Target, the tail assembly chaperone: MNPIDEQTLDGYDFDNFDEDKAIGALRDKLSVKYIILSDSKTFVARFPDGKVVKVPLLFSVQEVEKLSSLEEQGAVAQLRELLDALCDDEETARQILAHSFAEVQDFATKYFRVVEKMSGASLPE

Starting minibinder: SIPERELLRRAFEGKRRFEREYERRFGGGDPSEEEIERLFREERDRLLRENAAELDEPERKFVALLYNAAVAVVIMSILLAAN

Co-folded model of the target and the binder:
Amino acid sequence: MNPIDEQTLDGYDFDNFDEDKAIGALRDKLSVKYIILSDSKTFVARFPDGKVVKVPLLFSVQEVEKLSSLEEQGAVAQLRELLDALCDDEETARQILAHSFAEVQDFATKYFRVVEKMSGASLPE
Amino acid sequence: SIPERELLRRAFEGKRRFEREYERRFGGGDPSEEEIERLFREERDRLLRENAAELDEPERKFVALLYNAAVAVVIMSILLAAN
């Protein structure tokens, strides 16, 4: 191994950088963790900054029927309105959407996967 | 009336079909946002046509809105993976 003549101040080792390990550690740090409270049918998520949010897993036609058409809105706006309706407040969606795009995407993917499993739809393997 | 669980199931079957059609049509390619949007609308319209005889207006709205939200999340995932 040839050391770099210009020593990095923070001890970076460009010659032996393990990209897969570093990316894996970063993904884990940016990962949204969750639990499901079966009795109340609630999805409880913890974001990497420690923020905890609670989102219901129950949908009703009446709650969704009150929503305006979302077809001309972007994905984030659609998610916002759905969360506002489900949580019966605007604070929960605001807290979720205050996080990075990657963290919001990770949350939403996990939430809808749980809802999908609860609906009985088949999942690809 | 149709139970909400069944309406959810139909919306998510539409989402899963969007995912399969995305892979079939674009499979590792780099489709434009317009191409992705067209597939999104085509699969939504197909889902609603397939269910037209069984669903009243509120039920159709429920299925469409859940499909829209679920597929929006899939599109977010696709766009993140493209970078």
């Amino acid at each position: 191994m040839n050391p770099i003549d210009e020593q990095t101040l923070d001890g970076y080792d460009f010659d032996n950088f393990d990209e897969d390990k570093a990316i894996g550690a970063l993904r884990d740090k940016l990962s949204v963790k969750y639990i499901i409270l079966s009795d109340s049918k609630t999805f409880v998520a913890r974001f990497p900054d420690g923020k905890v949010v609670k989102v219901p897993l129950l949908f009703s036609v009446q709650e969704v029927e009150k929503l305006s058409s979302l077809e001309e809105q972007g994905a984030v706006a659609q998610l916002r309105e759905l969360l506002d309706a489900l949580c019966d407040d605007e604070e929960t969606a605001r807290q979720i959407l205050a996080h990075s795009f990657a963290e919001v995407q990770d949350f939403a993917t996990k939430y809808f996967r749980v809802v999908e499993k609860m609906s009985g739809a088949s999942l690809p393997e | 009336s149709i139970p909400e669980r069944e309406l959810l199931r139909r919306a998510f079957e539409g989402k899963r079909r969007f995912e399969r059609e995305y892979e079939r049509r674009f499979g590792g390619g780099d489709p434009s946002e317009e191409e992705i949007e067209r597939l999104f609308r085509e699969e939504r319209d197909r889902l609603l046509r397939e269910n037209a005889a069984e669903l009243d207006e509120p039920e159709r709205k429920f299925v469409a809105l859940l499909y829209n939200a679920a597929v929006a999340v899939v599109i977010m995932s696709i766009l993140l993976a493209a970078n």

All structures and binding outcomes described here were predicted by computer, and none was measured.

## Trial 1: I2D + A69L

With I2D + A69L, computed binding went up. In the binder's third helix, Ala69 had touched only the target's Phe112, whereas leucine also reached Gln78, Leu79 and Leu82. Fuller packing on this largely hydrophobic patch probably outweighed the loss of binder Lys61's hydrogen bonds and Arg44's packing. Position 2, in a loop, made no lasting contact in either form, although its effect was not isolated. The variant became the reference.

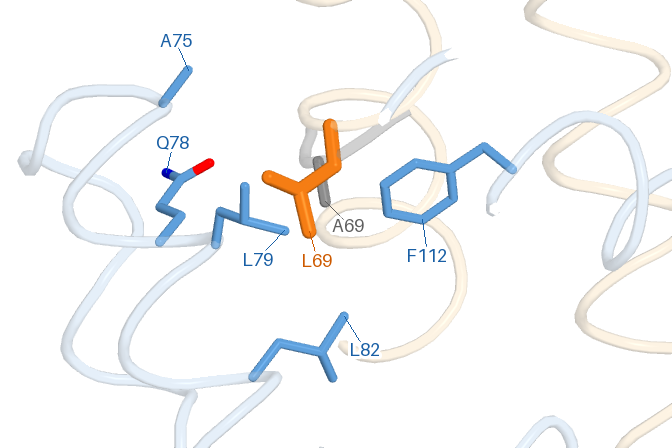
A69L beside target Gln78, Leu79, Leu82 and Phe112, with the old side chain gray, the new one orange and the target's residues blue. The close-ups each come from a single predicted structure, whose polar contacts are dashed; a bond that most other predictions lack is treated as absent in the text.

## Trial 2: L69E

L69E sent computed binding sharply down. Glutamate still lay against the target's Gln78, Leu79 and Phe112 and formed a hydrogen bond to the Leu79 backbone, but it lost Leu82. That bond was probably poor compensation for burying a charge among nonpolar side chains. Leu69 was retained.

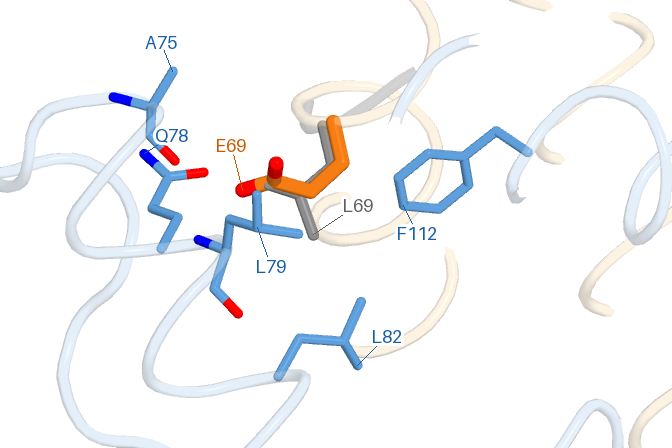
L69E among target Ala75, Gln78, Leu79, Leu82 and Phe112.

## Trial 3: F62Y + L65Q

Computed binding went down with F62Y + L65Q, both in the third helix. Tyrosine kept phenylalanine's contacts with the target's Phe59, Val61 and Val64, lost Ser60 and added a hydrogen bond to the Phe59 backbone. Glutamine kept target Val64 but exchanged Leu67 and Gln78 for Leu70 and a bond to the Ser68 backbone. The new polar groups may have cost more to strip of water than their bonds returned. Neither mutation was kept.

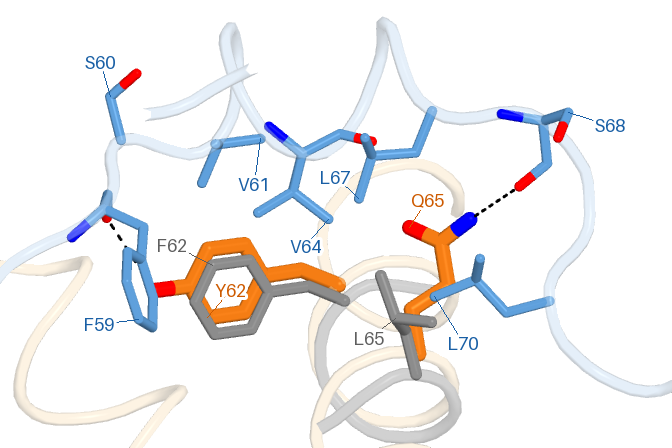
F62Y + L65Q near target Phe59, Ser60, Val61, Val64, Leu67, Ser68 and Leu70.

## Trial 4: F62E + L80F

F62E + L80F produced a large drop in computed binding, and the binder could no longer be placed reliably on the target. Phe62 had covered the target's Phe59, Ser60, Val61 and Val64, while Leu80, at the far end of the same helix, had rested on Phe101 and Gln105. A charge on the first, mostly nonpolar surface was a plausible cause, but extra bulk at 80 could also have contributed. The reference stood.

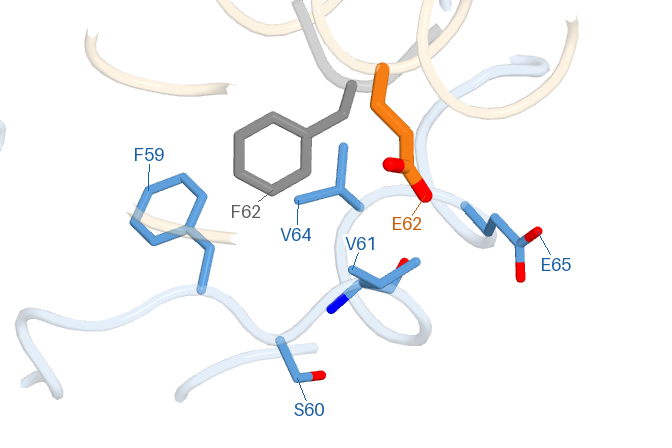
F62E with target Phe59, Ser60, Val61, Val64 and Glu65.

## Trial 5: L66F + L69G

For L66F + L69G, computed binding went up. Leu66 had contacted the target's Phe59 and Phe112; phenylalanine kept Phe59 and moved onto Leu82 and Leu86. One helical turn away, glycine gave up leucine's packing and only grazed target Leu82 and Phe112. The mutations may have been complementary, with glycine making room for the ring, but neither was tested alone. Binder Phe40 also gained contact with target Gln78, while Lys15 lost its salt bridge to target Glu116. This variant became the reference.

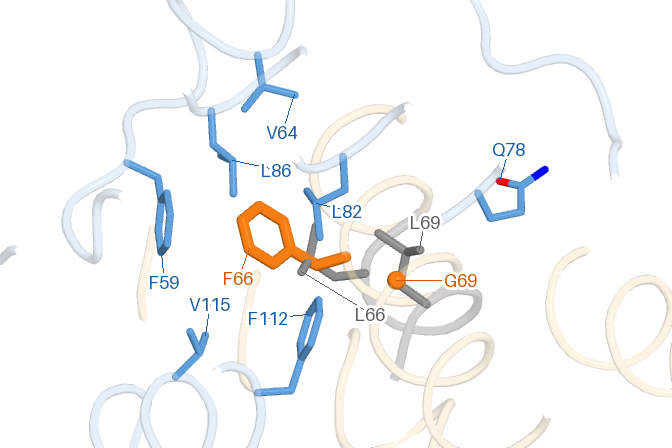
L66F + L69G among target Phe59, Val64, Gln78, Leu82, Leu86, Phe112 and Val115.

## Trial 6: G69A + I78D

Computed binding fell steeply after G69A + I78D. Alanine packed more fully than glycine on the target's Leu82 and Phe112, but binder Phe66 lost target Leu86 and picked up Phe112, suggesting that even a methyl group could displace the ring. Binder position 78 had no persistent target contact before or after, although aspartate there might have destabilized the third helix. These explanations could not be separated, and both mutations were discarded.

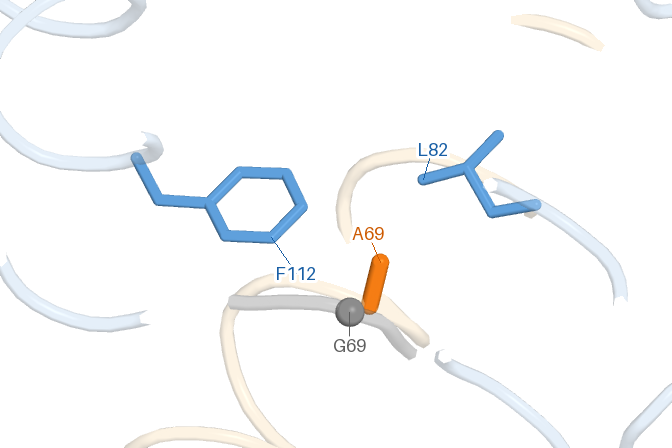
G69A facing target Leu82 and Phe112.

## Trial 7: F40M

F40M alone raised computed binding. This second-helix residue lay against the target's Gln78 both before and after, so its own contacts did not explain the gain. Flexible methionine may have let the neighboring helix settle better: binder Lys61 and Ala64 gained packing on target Leu70, and binder Leu65 reached target Glu81. Binder Arg5 lost a hydrogen bond to the target's Met118 backbone. Met40 was carried into the new reference.

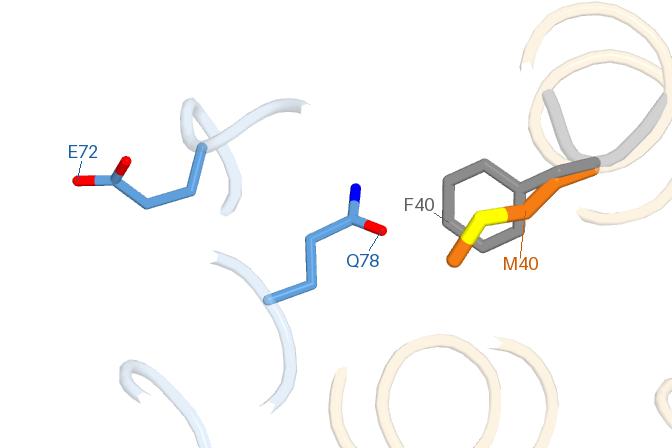
F40M near target Glu72 and Gln78.

## Trial 8: R9H + R44K

R9H + R44K left computed binding essentially unchanged. In the first helix, Arg9 had only brushed the target's Ser119, and histidine made similarly faint contact with Ser119, Gly120 and Ala121. In the second helix, lysine lost arginine's marginal contact with target Gln78. Both positions appeared peripheral, and the reference was retained.

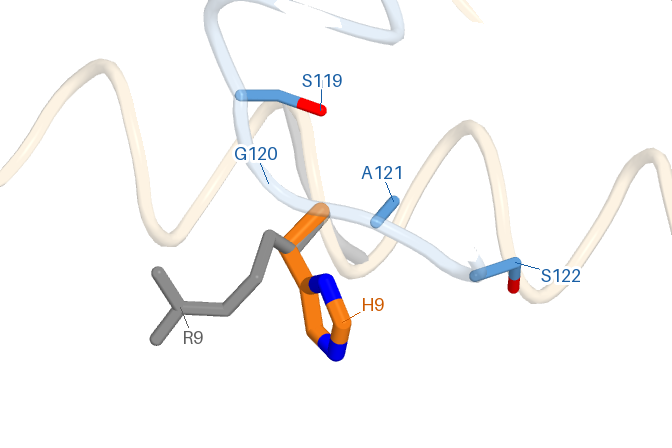
R9H alongside target Ser119, Gly120, Ala121 and Ser122.

## Trial 9: K61Y + G69Y

With K61Y + G69Y, computed binding went down substantially. Tyr61 preserved lysine's packing on the target's Glu65 and Leu70 and its bond to the Ser68 backbone, while another backbone bond moved from Glu65 to Leu67. Tyr69 reached target Leu67, Gln78, Leu82 and Phe112, far beyond glycine. However, binder Met40 lost target Gln78 and binder Leu65 lost target Glu81. A second ring beside Phe66 may have crowded the interface, though a cost from Tyr61 was not excluded. The pair was dropped.

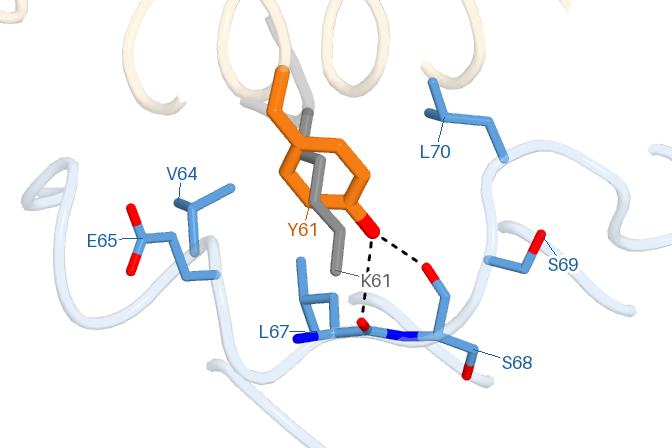
K61Y beside target Val64, Glu65, Leu67, Ser68, Ser69 and Leu70.

## Trial 10: F62W + L65V

F62W + L65V lowered computed binding by a wide margin. Tryptophan stayed on the target's Phe59, Val61 and Val64 but lost Ser60. Valine kept target Leu82 and gained Leu67, while giving up Val64, Ser68, Leu70 and Glu81. Binder Glu4 also came away from target Val61. Both replacements were hydrophobic, so the likely problem was shape: a ring too large, a branched side chain too short, or both. The reference was unchanged.

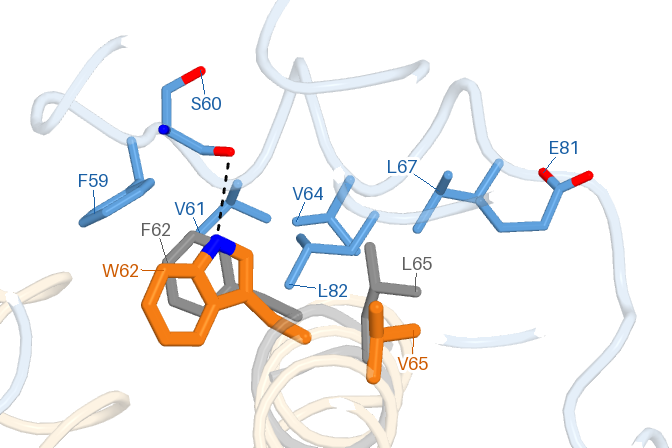
F62W + L65V among target Phe59, Ser60, Val61, Val64, Leu67, Glu81 and Leu82.

## Trial 11: E37Q + G69E

Computed binding went far down with E37Q + G69E. In the second helix, Glu37 had hydrogen-bonded to the backbone of the target's Gly74 and Ala75, where a helix begins and a negative charge is generally welcome. Glutamine held no stable contact. Glu69 replaced glycine's light touch with packing on target Gln78, Leu82 and Phe112 and a bond to the Leu79 backbone. As in trial 2, burying this charge was probably costly, and the lost Glu37 bonds may have added to the decline. Neither mutation was adopted.

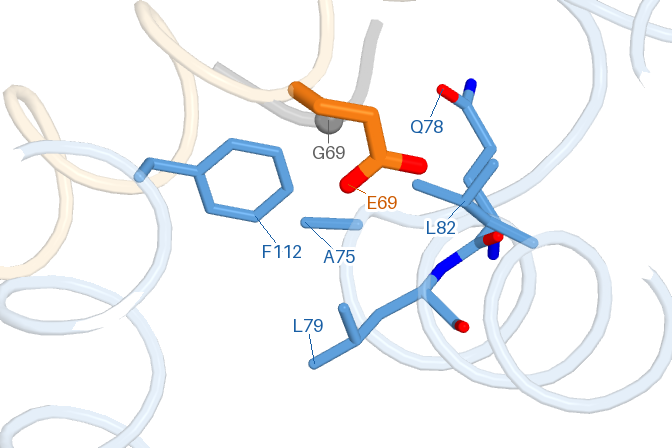
G69E surrounded by target Ala75, Gln78, Leu79, Leu82 and Phe112.

## Trial 12: M76Q

The single mutation M76Q caused a large fall in computed binding. Late in the third helix, methionine had packed against the target's Phe101, Val104 and Gln105, but glutamine retained only Phe101. Nearby, binder Ile75 lost target Ala75, and binder Leu79 lost target Phe101. Because the two side chains are similar in length, the result pointed to a need for nonpolar character here. Met76 stayed.

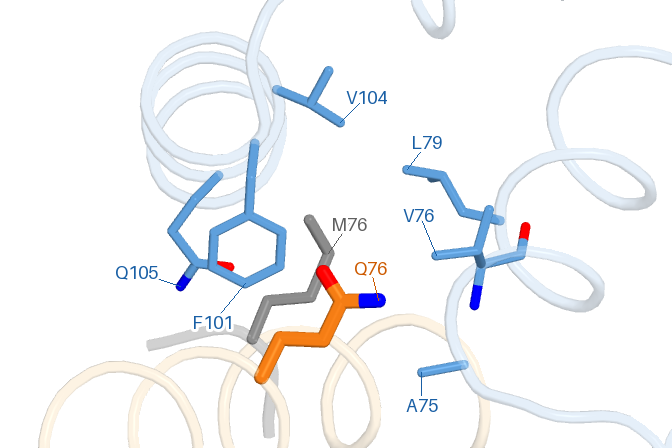
M76Q near target Ala75, Val76, Leu79, Phe101, Val104 and Gln105.

## Trial 13: L8S + R9F

After L8S + R9F, computed binding dropped sharply, leaving no dependable bound arrangement from which to read new contacts. Leu8 had set the first helix against the target's Phe59, Val115 and Ser119, whereas Arg9 had scarcely reached Ser119. Replacing leucine with small, polar serine was the likelier cause, since histidine had been tolerated at 9, but a penalty from phenylalanine remained possible. The reference was kept.

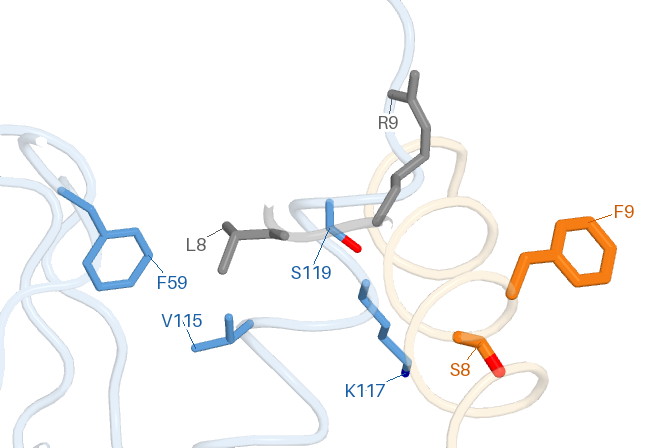
L8S + R9F, overlaid on the reference's pose, with target Phe59, Val115, Lys117 and Ser119.

## Trial 14: R5F

Computed binding held steady with R5F. Arginine had packed on the target's Ser119, and phenylalanine added Met118, while binder Arg9 gained a hydrogen bond to the Ser119 backbone. The extra contacts brought no clear benefit, perhaps because this part of the first helix lay at the rim of the interface. The mutation was not carried forward.

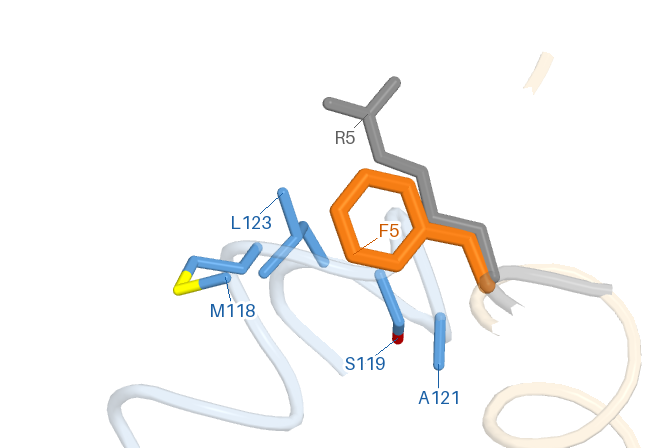
R5F next to target Met118, Ser119, Ala121 and Leu123.

## Trial 15: A70N + S77A

A70N + S77A, both in the third helix, moved computed binding down. Asparagine remained against the target's Phe112, but put a polar amide where a methyl group had met the ring. Ala77 still touched target Gln105 but could not make serine's hydrogen bond to it. Either mismatch could have explained the decline, so neither was singled out, and both original residues were retained.

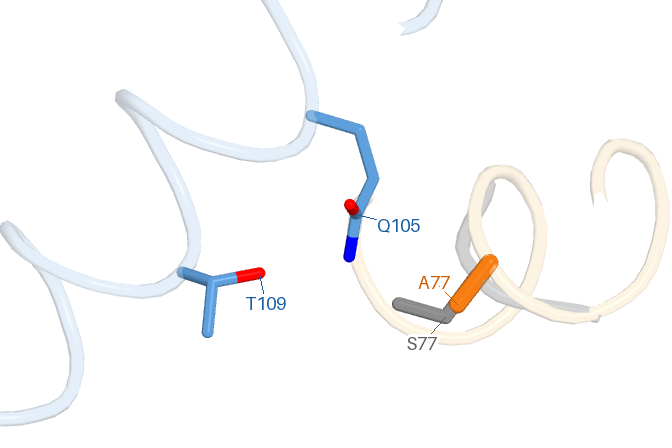
S77A facing target Gln105 and Thr109.

## Trial 16: L80I

L80I made no appreciable difference to computed binding. Like leucine, isoleucine packed on the target's Phe101, Ala102 and Gln105, suggesting that this end of the third helix accepted either branching pattern. The reference kept Leu80.

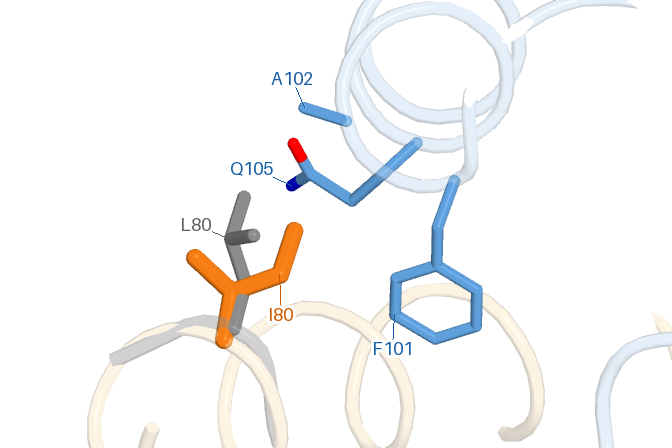
L80I against target Phe101, Ala102 and Gln105.

## Final design and what the predictions favored

The best design came from trial 7 and differed from the start by I2D + F40M + L66F + A69G. Its computed binding was far higher, and its interface was predicted with confidence.

Final sequence: SDPERELLRRAFEGKRRFEREYERRFGGGDPSEEEIERLMREERDRLLRENAAELDEPERKFVALFYNGAVAVVIMSILLAAN

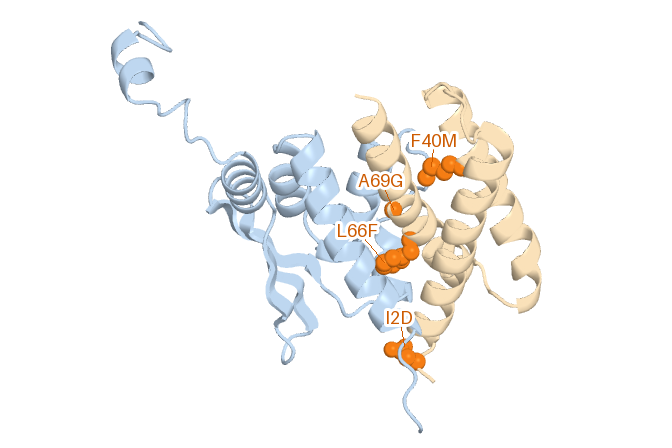
The final complex, with the target pale blue, the binder pale orange and the side chains that differ from the start shown as orange spheres.

The predictions favored a closely fitted, nonpolar face along the binder's third helix. Phe62 and Leu65 covered the target surface around Val64, Phe66 reached target Phe59, Leu82 and Leu86, and Ala70 and Val73 met target Phe112. Met76 and either leucine or isoleucine at 80 packed on target Phe101. The best choice at 69 appeared to depend on its neighbor: leucine did well alongside Leu66, while glycine accompanied Phe66 in the best design.

The other helices supplied Leu8, against target Phe59 and Val115, and flexible Met40, which was favored over phenylalanine at target Gln78. Polar residues seemed best placed where they had defined partners, as binder Glu37 had in the target's Gly74 and Ala75 backbone and binder Ser77 had in target Gln105. Positions 5, 9 and 44 tolerated the substitutions in trials 8 and 14 without gain.

The clearest things to avoid were glutamate at 69 and glutamine at 76, each unfavorable on its own. Paired mutations also argued, less directly, against polar or ill-fitting replacements at 62 and 65, serine at 8, and added bulk at 69 beside Phe66. New hydrogen bonds and extra contacts did not by themselves improve computed binding, which appeared to depend more on the fit of the hydrophobic face.